# An antibody Fv against a bacterial VOC domain

The target was a bacterial protein containing a vicinal oxygen chelate (VOC) domain. The site ran from a helix across neighbouring strands to a glycine-containing loop. All structures and binding outcomes here came from computational prediction, and none was measured experimentally.

Target sequence: MKVTALDHIVLAVDDVERACRFYERVLGMEPRQERPGKWSLHFGANKISLQDARAFPDIARDTVPGSGNFCVLTDTPIDQVVKQLSAESIKIVAGPGERSGAAGAILSVYFRDPDGNLVEVSNQL

Starting Fv: VH: EVQLVQSGPEVKKPGASIKVSCRASGYTFPYVDITWVRQAPGQGLEWMGWIQPLYGGTNSAQKFQGRVTMTTDTSTSTAYMEVRSLRSDDTAVYYCARDALDIDTGESIYYWGQGTLVTVSS VL: DIVMTQSPLSLPVTLGQPASISCRSSRGLPSNEIFSVFNWFQQRPGQSPRRLIHNISKRDSGVPDRFSGSGSRTDFTLKISRVEAEDVGVYYCMQTLGGPDTFGQGTKVEIK

Here is the predicted structure of the unmutated complex.
């Protein structure tokens, strides 16, 4: 067996509508309703599936809102990312700083979504 | 090394405003937020909000929204917090604080200012 | 807002004996390898607070090894293995998950 790509991940949230508004406004992701009551955030060739943590049993052990930790890439220069986060009153918890990405060094900034999930936004170096 | 030095104590009347300063020294005034916390006499710590020093983004606790303004002056590495329409229950020590995380090592140092006593009395 | 509840609120201790302070959050807090979501602070009489523990169990630089933190999700504990006279003061837990930061009510530690 040889895995070829990451297709999607699942993110636990307390409020699906709030999460959709945040990720669309802040990161330009596209909310799509896959079926009644089931929302996803689309970007590039990938998606994040949103799970209402109040409505579903824990499908991954110890999954709570705020347990998410993921990195997304952008062509927006990191200085402009920081400026946009500041304009949205979003606290930067770390960075900018150099990290190791899948295709080499990246320049990253970190913040949390409304549920406390850790989001890393990076430029490929 | 890193110090947060605050302005001195002040006495104000109800309805006045107060602007507390917090000067950072010993490092470049960074992207990392400056946090404001207050403590009424004999009471616990109460989070007020934060300011992003470089671009001025802020967030404040709901109870202070509309009364509190946070600003920075990057040329002097100074953060300011202003409370308007002071009431007697705004009597407190006001602290600035900063979590200095080194992302490469994971080392974290939490710095506090010395505190600024603001007394609001008629 | 996430409510942080400390117990006890007052803790008389004997020098050289262990002490334990509990903090419970109103919602589960995740653990993270780098970014702290749960902290312990100490405030000695007449002083600014100082952080003792970050990220649940990580001692800050210069904090004596008699202080230790543990816990997960909703239940957290600060322990002092052997209380010294300089440990008198008020101890606060704090969560920093991403919304408003919130403190526990404080636990006053004093010598019997």
């Amino acid at each position: 067996m040889k895995v070829t790509a990451l297709d999607h991940i699942v993110l636990a949230v307390d409020d699906v509508e709030r999460a959709c508004r945040f990720y669309e406004r802040v990161l330009g992701m596209e909310p799509r309703q896959e079926r009644p009551g089931k929302w996803s955030l689309h970007f590039g060739a990938n998606k994040i599936s949103l799970q209402d943590a109040r409505a579903f049993p824990d499908i991954a052990r110890d999954t709570v809102p705020g347990s998410g930790n993921f990195c997304v890439l952008t062509d927006t220069p990191i200085d402009q990312v920081v400026k946009q986060l500041s304009a949205e009153s979003i606290k930067i918890v770390a960075g900018p700083g150099e990290r190791s990405g899948a295709a080499g060094a990246i320049l990253s900034v970190y913040f949390r979504d409304p549920d406390g999930n850790l989001v890393e936004v990076s430029n490929q170096l | 090394e890193v110090q947060l030095v605050q302005s001195g104590p002040e006495v104000k009347k109800p309805g006045a405003s107060i602007k507390v300063s917090c000067r950072a020294s010993g490092y470049t005034f960074p992207y990392v937020d400056i946090t404001w916390v207050r403590q009424a006499p004999g009471q616990g710590l109460e989070w007020m909000g934060w300011i992003q020093p470089l671009y001025g983004g802020t967030n404040s606790a709901q109870k202070f929204q509309g009364r509190v303004t946070m600003t920075t002056d990057t040329s002097t590495s100074t953060a300011y917090m202003e409370v308007r329409s002071l009431r007697s229950d705004d009597t407190a020590v006001y602290y600035c604080a900063r979590d200095a995380l080194d992302i490469d090592t994971g080392e974290s140092i939490y710095y506090w200012g010395q505190g600024t006593l603001v007394t609001v009395s008629s | 807002d996430i409510v942080m509840t400390q117990s006890p609120l007052s803790l008389p201790v004997t020098l050289g004996q262990p002490a334990s302070i509990s903090c419970r959050s109103s919602r589960g807090l995740p653990s993270n390898e780098i970014f702290s979501v749960f902290n312990w602070f100490q405030q000695r009489p007449g002083q600014s607070p100082r952080r003792l523990i970050h990220n649940i169990s990580k001692r800050d630089s210069g904090v004596p090894d008699r202080f230790s933190g543990s816990g997960s999700r909703t239940d957290f504990t600060l322990k002092i293995s052997r209380v010294e006279a300089e440990d008198v003061g008020v101890y606060y837990c704090m969560q920093t998950l991403g919304g408003p930061d919130t403190f526990g009510q404080g636990t006053k530690v004093e010598i019997k």

Numbering is sequential along each chain. Antibody residues carry VH or VL, and unprefixed residues belong to the target. Initially, VH CDR-H1 and CDR-H2 covered the helix around V82 and the stretch from S89 to K91, CDR-H3 reached R99, and VL met P65, G66 and the strands around Y110. Each mutant was compared with the parent, meaning the best design up to that point.

## The helix end and the strand face

The first mutant combined VH G56→D and VH G57→D. The former glycine had grazed S86, and the latter had hydrogen-bonded to it through its backbone. The pair was predicted to be harmful. No reliable binding geometry emerged, but adjacent carboxylates may have crowded a turn lying close to the helix.

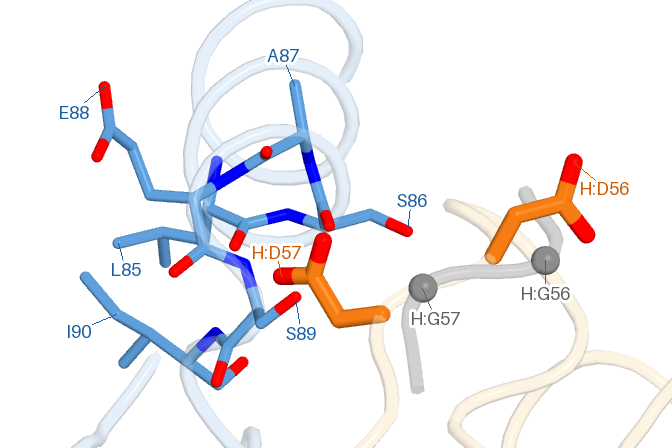
VH G56→D and VH G57→D overlaid on the parent's pose near S86 and S89, with old side chains gray, new ones orange and target residues blue. Throughout, dashed lines are the polar contacts of just the one model drawn; the description keeps to bonds found in a majority of the models.

VH Y55→F altered a ring resting on V82, K83 and S86, while VL I34→A shortened a side chain that brushed R99. These changes were expected to hurt, and the mutant could not be placed confidently. Losing either the tyrosine hydroxyl or the isoleucine's bulk could have been responsible.

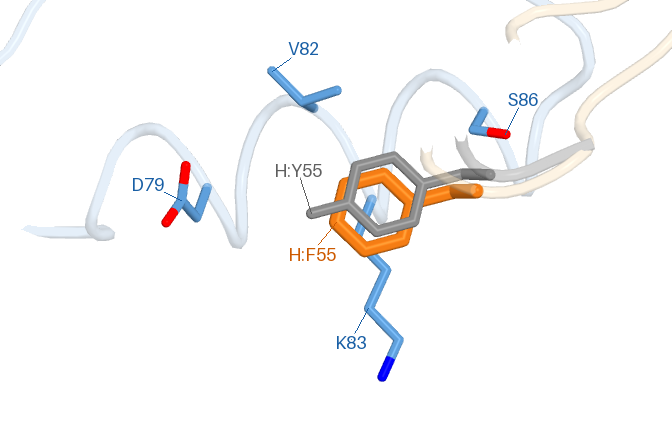
VH Y55→F beside D79, V82, K83 and S86.

Next came VL S36→P, at a position without steady target contact, and VL G98→E, at one just reaching R112. The prediction was that they would hurt. With no dependable pose, the cause remained open, although proline and the loss of glycine both restrict a loop's backbone.

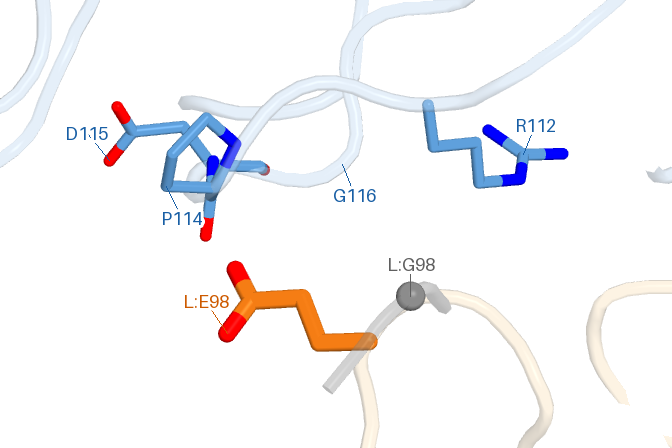
VL G98→E overlaid on the parent's pose near R112, D115 and G116.

VH I103 lay against R99 and Y110 and made a backbone hydrogen bond to R99. VH I103→V was paired with VL I34→L, at the marginal R99 contact. Although conservative, the combination was predicted to be harmful. Its pose was uncertain, and the contacts offered no clear explanation.

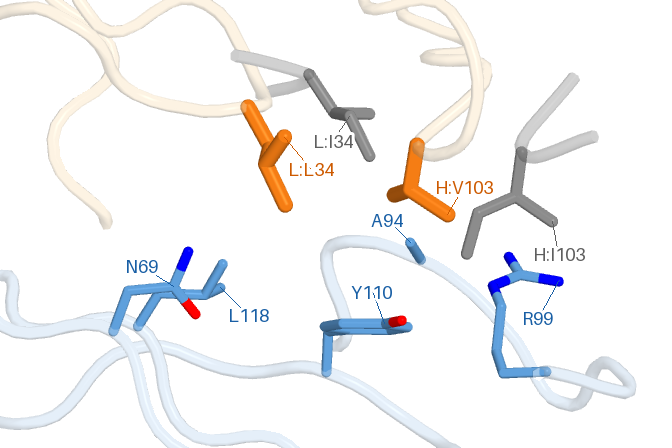
VH I103→V and VL I34→L among R99, Y110 and L118.

## Aromatic contacts and the K91 region

VH Y31→T removed a ring that lay on V82 and P96. It came with VH N59→L, which replaced a residue lacking steady contact, and again VL I34→L. The set was predicted to be harmless but brought no gain, so the parent was kept. The ring may have been dispensable here, though an uncertain pose and two accompanying changes weakened that inference.

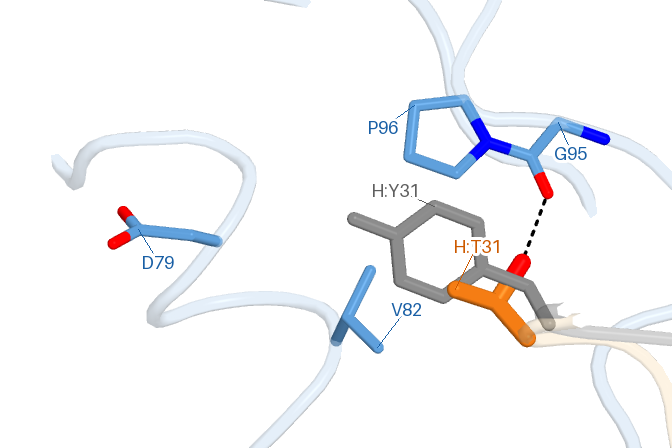
VH Y31→T near D79, V82 and P96.

Another mutant joined VH Y55→Q, on the helix, to VH I103→V, over R99 and Y110, and VL T96→V, at the fringe of R112. Together they were expected to hurt. No convincing complex resulted. Glutamine plausibly covered V82 and the aliphatic stem of K83 less well than a ring, but the valine at VH 103 had also appeared in an earlier unfavourable mutant.

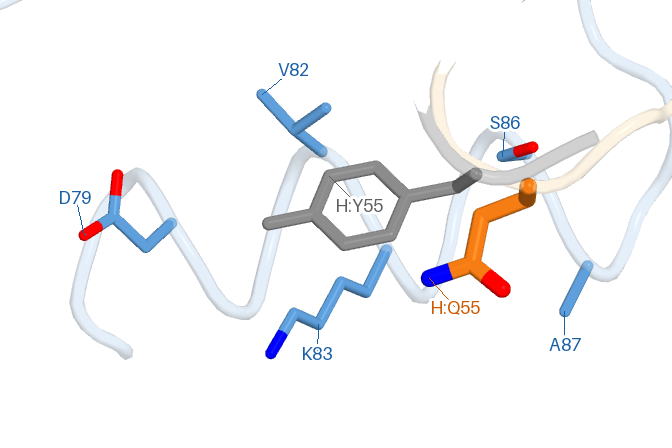
VH Y55→Q facing V82, K83 and S86.

VH D33→E lengthened an acid lying against K91, and VL P30→L replaced a proline resting on G66. A harmful effect was predicted, with no trustworthy pose. Both positions may have had little room for longer side chains.

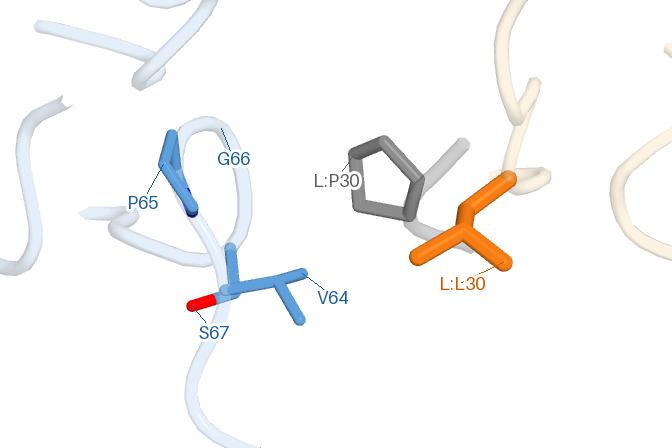
VL P30→L beside V64, P65, G66 and S67.

The K91 contact was revisited with VH D33→A. Alongside it, VL F35→Q replaced a ring covering A94, Y110 and L118, and VL G99→E altered a residue with no lasting contact. This mutant was predicted to be helpful and became the parent. VH A33 still met K91, VL E99 brushed it, and VL Q35 touched V93 and hydrogen-bonded to R112. VL I34 now covered Y110 and L118, and VH Y55 gained a hydrogen bond to D79, while VL L97 lost its backbone bond to R112. Glutamine's amide probably suited the arginine's polar surroundings, although no change could be credited separately.

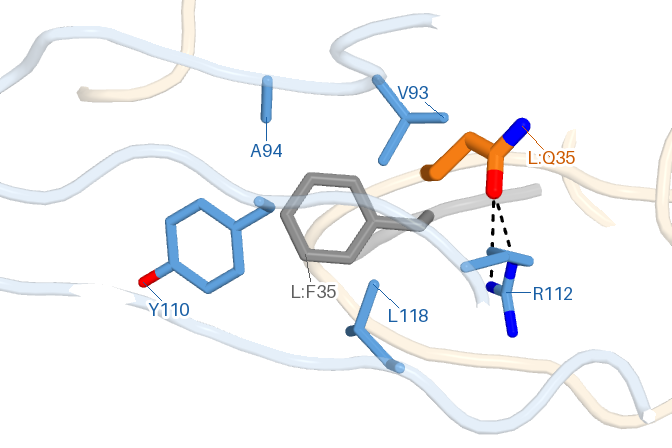
VL F35→Q among V93, A94, Y110, R112 and L118.

## The helix flank and the CDR3 loops

VH L54→D was made at a slight contact with D79 and V82, together with VL E99→M and VL D101→S, where both acids grazed K91. The combination was predicted to be very harmful. No pose was reliable, but electrostatics offered a likely reason: it put a negative charge near D79 and withdrew two from around K91.

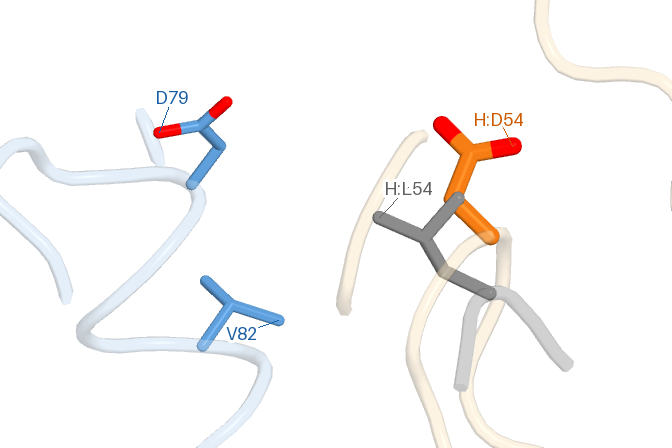
VH L54→D near D79 and V82.

VH W50→Q removed the indole spanning S89, I90 and K91. In the same mutant, VH Y55→R replaced the ring contacting D79, V82 and K83, and VL I34→Y enlarged the residue on Y110 and L118. These changes were expected to hurt badly, and the binding geometry was unresolved. Two broad aromatic contacts had been exchanged for flexible polar chains, and the new tyrosine may also have been too bulky.

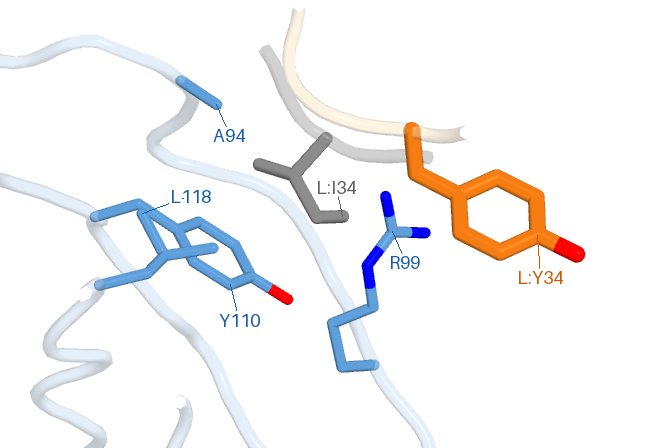
VL I34→Y overlaid on the parent's pose near A94, Y110 and L118.

VH I103→P changed the residue that now touched A94 and R99 and retained its backbone bond to R99. It was accompanied by VH E107→F, at a position without steady contact, and VL I34→N, over Y110 and L118. The trio was expected to help and was carried forward. VH P103 lay on A94, R99 and Y110 without the hydrogen bond, VL N34 only skimmed N69 and L118, and VH F107 made no steady contact. VH L54 settled on V82, and VH L101 gained side-chain contact and a backbone-to-backbone bond with V93, which VL Q35 no longer touched. Proline may have stiffened CDR-H3 in a suitable shape, but its effect was not isolated.

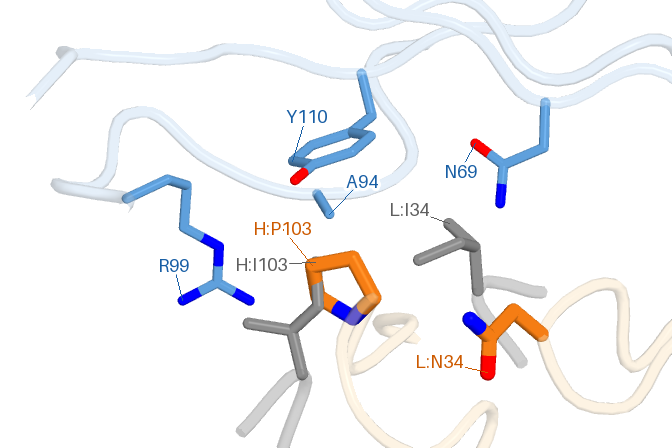
VH I103→P and VL I34→N near N69, A94, R99 and Y110.

VH D102→V replaced an acid with no persistent target contact, while VL L97→F enlarged the residue lying on G116. The predicted effect was severely harmful. Without a confident structure, a clash between phenylalanine and the target backbone was only one possibility, and the aspartate might instead have supported CDR-H3.

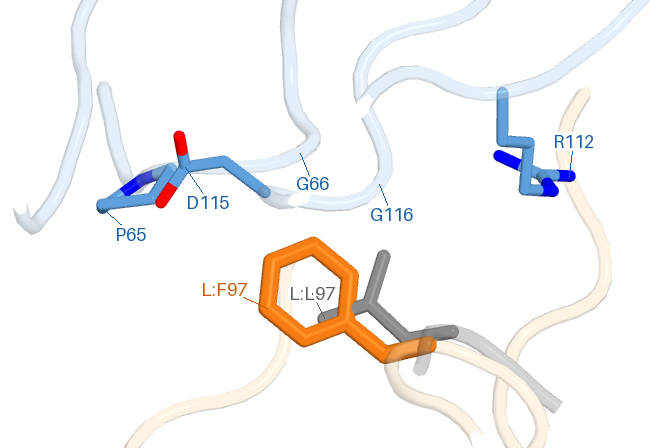
VL L97→F overlaid on the parent's pose near R112, D115 and G116.

## The flanks and centre of the interface

VH Y55→F returned, at a residue now touching V82 and K83 and bonded through its backbone to S86. With it came VH G56→A, at the edge of S86, and VL P30→I, against V64, G66 and S67. The mutant was predicted to be strongly harmful and had no credible pose. All three positions had been altered in earlier unfavourable mutants, suggesting that the original residues fitted closely.

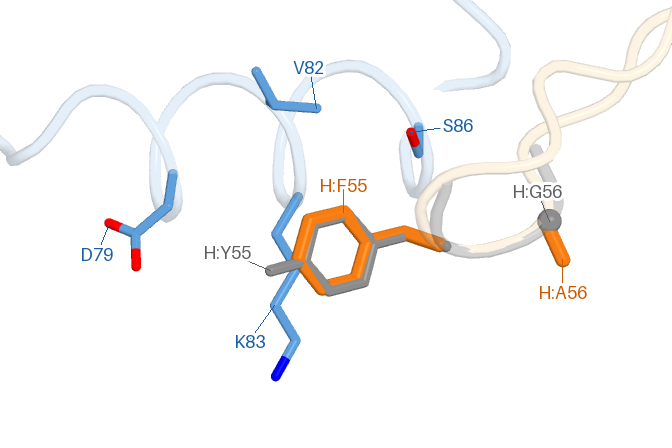
VH Y55→F and VH G56→A beside D79, V82, K83 and S86.

Two leucines were then exchanged: VH L54→K, on V82, and VH L101→N, which had touched V93 and L118 and paired with the V93 backbone. The pair was predicted to be helpful and gave a new parent. VH K54 formed a salt bridge with D79, while VH N101 met A94 and hydrogen-bonded to the G95 backbone. VH Y31 gained contact with V82 and a hydrogen bond to D79, and VH D99 formed a salt bridge with K91, though VL Q35 lost a bond to the G66 backbone. Set beside the earlier aspartate at VH 54, the result suggested a preference for positive charge near D79, although neither change was tested alone.

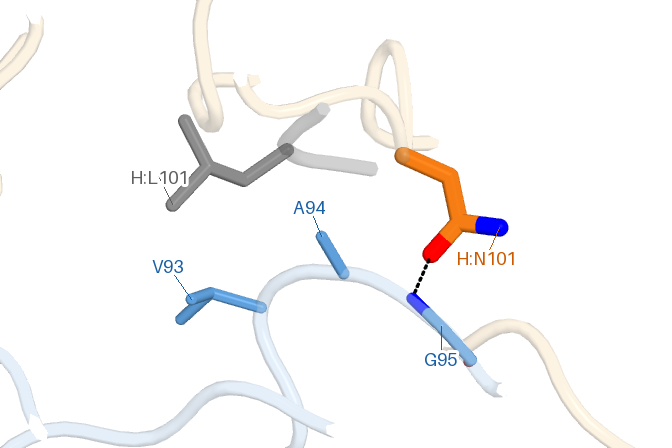
VH L101→N alongside V93, A94 and G95.

VH A33→N, at the K91 contact, was combined with two reversions: VH P103→I, on R99 and Y110, and VL N34→I, which replaced a residue just reaching L118. They were expected to hurt. The pose shifted, with VH N33 bonding to the I92 backbone and VL I34 regaining Y110 and L118, while VH I103 kept only R99. VL Q35 and VL L97 picked up V93 and R112, respectively. However, VH N101 left A94, VH F107 lost a contact it had acquired with V93, and a salt bridge between VH D104 and R99 broke. The CDR-H3 losses apparently outweighed the gains.

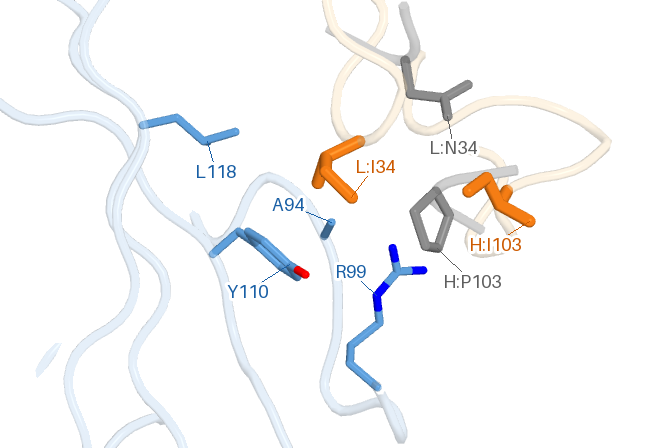
VL N34→I and VH P103→I among A94, R99, Y110 and L118.

VH W50→N, over S89, I90 and K91, was tried with VH T35→S and VL L29→K, whose original residues grazed K91 and V64, respectively. This set was expected to hurt greatly, and no pose was well supported. As with glutamine earlier, a small amide probably could not replace the indole's broad surface.

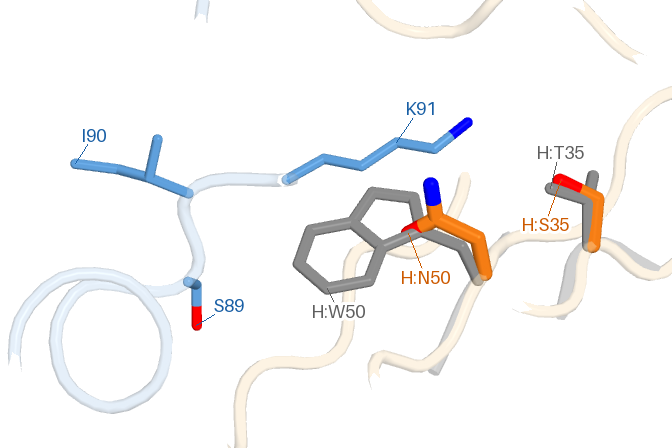
VH W50→N and VH T35→S overlaid on the parent's pose near S89, I90 and K91.

## What the site favoured

The best design carried VH D33→A, L54→K, L101→N, I103→P and E107→F, with VL I34→N, F35→Q and G99→E. It was predicted to be far better than the starting Fv, although its modelled interface was only moderately confident.

Final Fv: VH: EVQLVQSGPEVKKPGASIKVSCRASGYTFPYVAITWVRQAPGQGLEWMGWIQPKYGGTNSAQKFQGRVTMTTDTSTSTAYMEVRSLRSDDTAVYYCARDANDPDTGFSIYYWGQGTLVTVSS VL: DIVMTQSPLSLPVTLGQPASISCRSSRGLPSNENQSVFNWFQQRPGQSPRRLIHNISKRDSGVPDRFSGSGSRTDFTLKISRVEAEDVGVYYCMQTLGEPDTFGQGTKVEIK

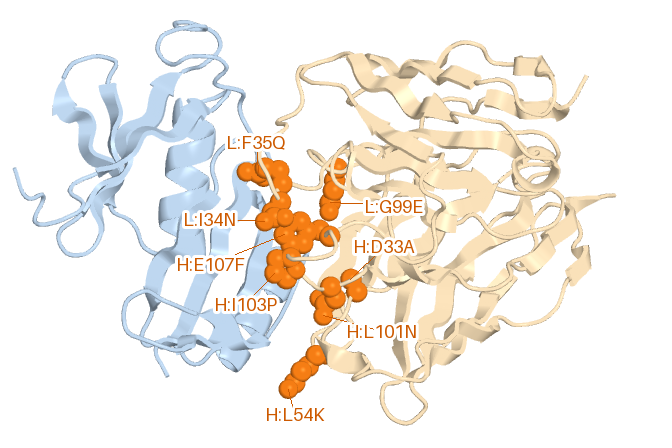
The final complex, with the target pale blue, the Fv pale orange and side chains that differ from the start as orange spheres.

The predictions favoured aromatic cover from VH W50 over S89 to K91 and from VH Y55 on the helix, with backbone bonds from VH G57 and VH T58 to S86 and S89. Charges were matched: VH K54 with D79, VH D99 with K91, VH D104 with R99, VL R27 with D14, and framework VL R73 with D62. Across the strands, the preferred combination placed compact VH P103 on R99 and Y110, VH F107 on V93, A94 and L118, and amides at VH N101 and VL Q35 to bond with the target backbone and R112.

Because changes always came in groups, the cautions were tentative. The predictions argued against replacing VH W50, VH Y55 or VL P30, enlarging VH G56, VH A33 or VL L97, placing an acid beside D79, and stripping acids from around K91.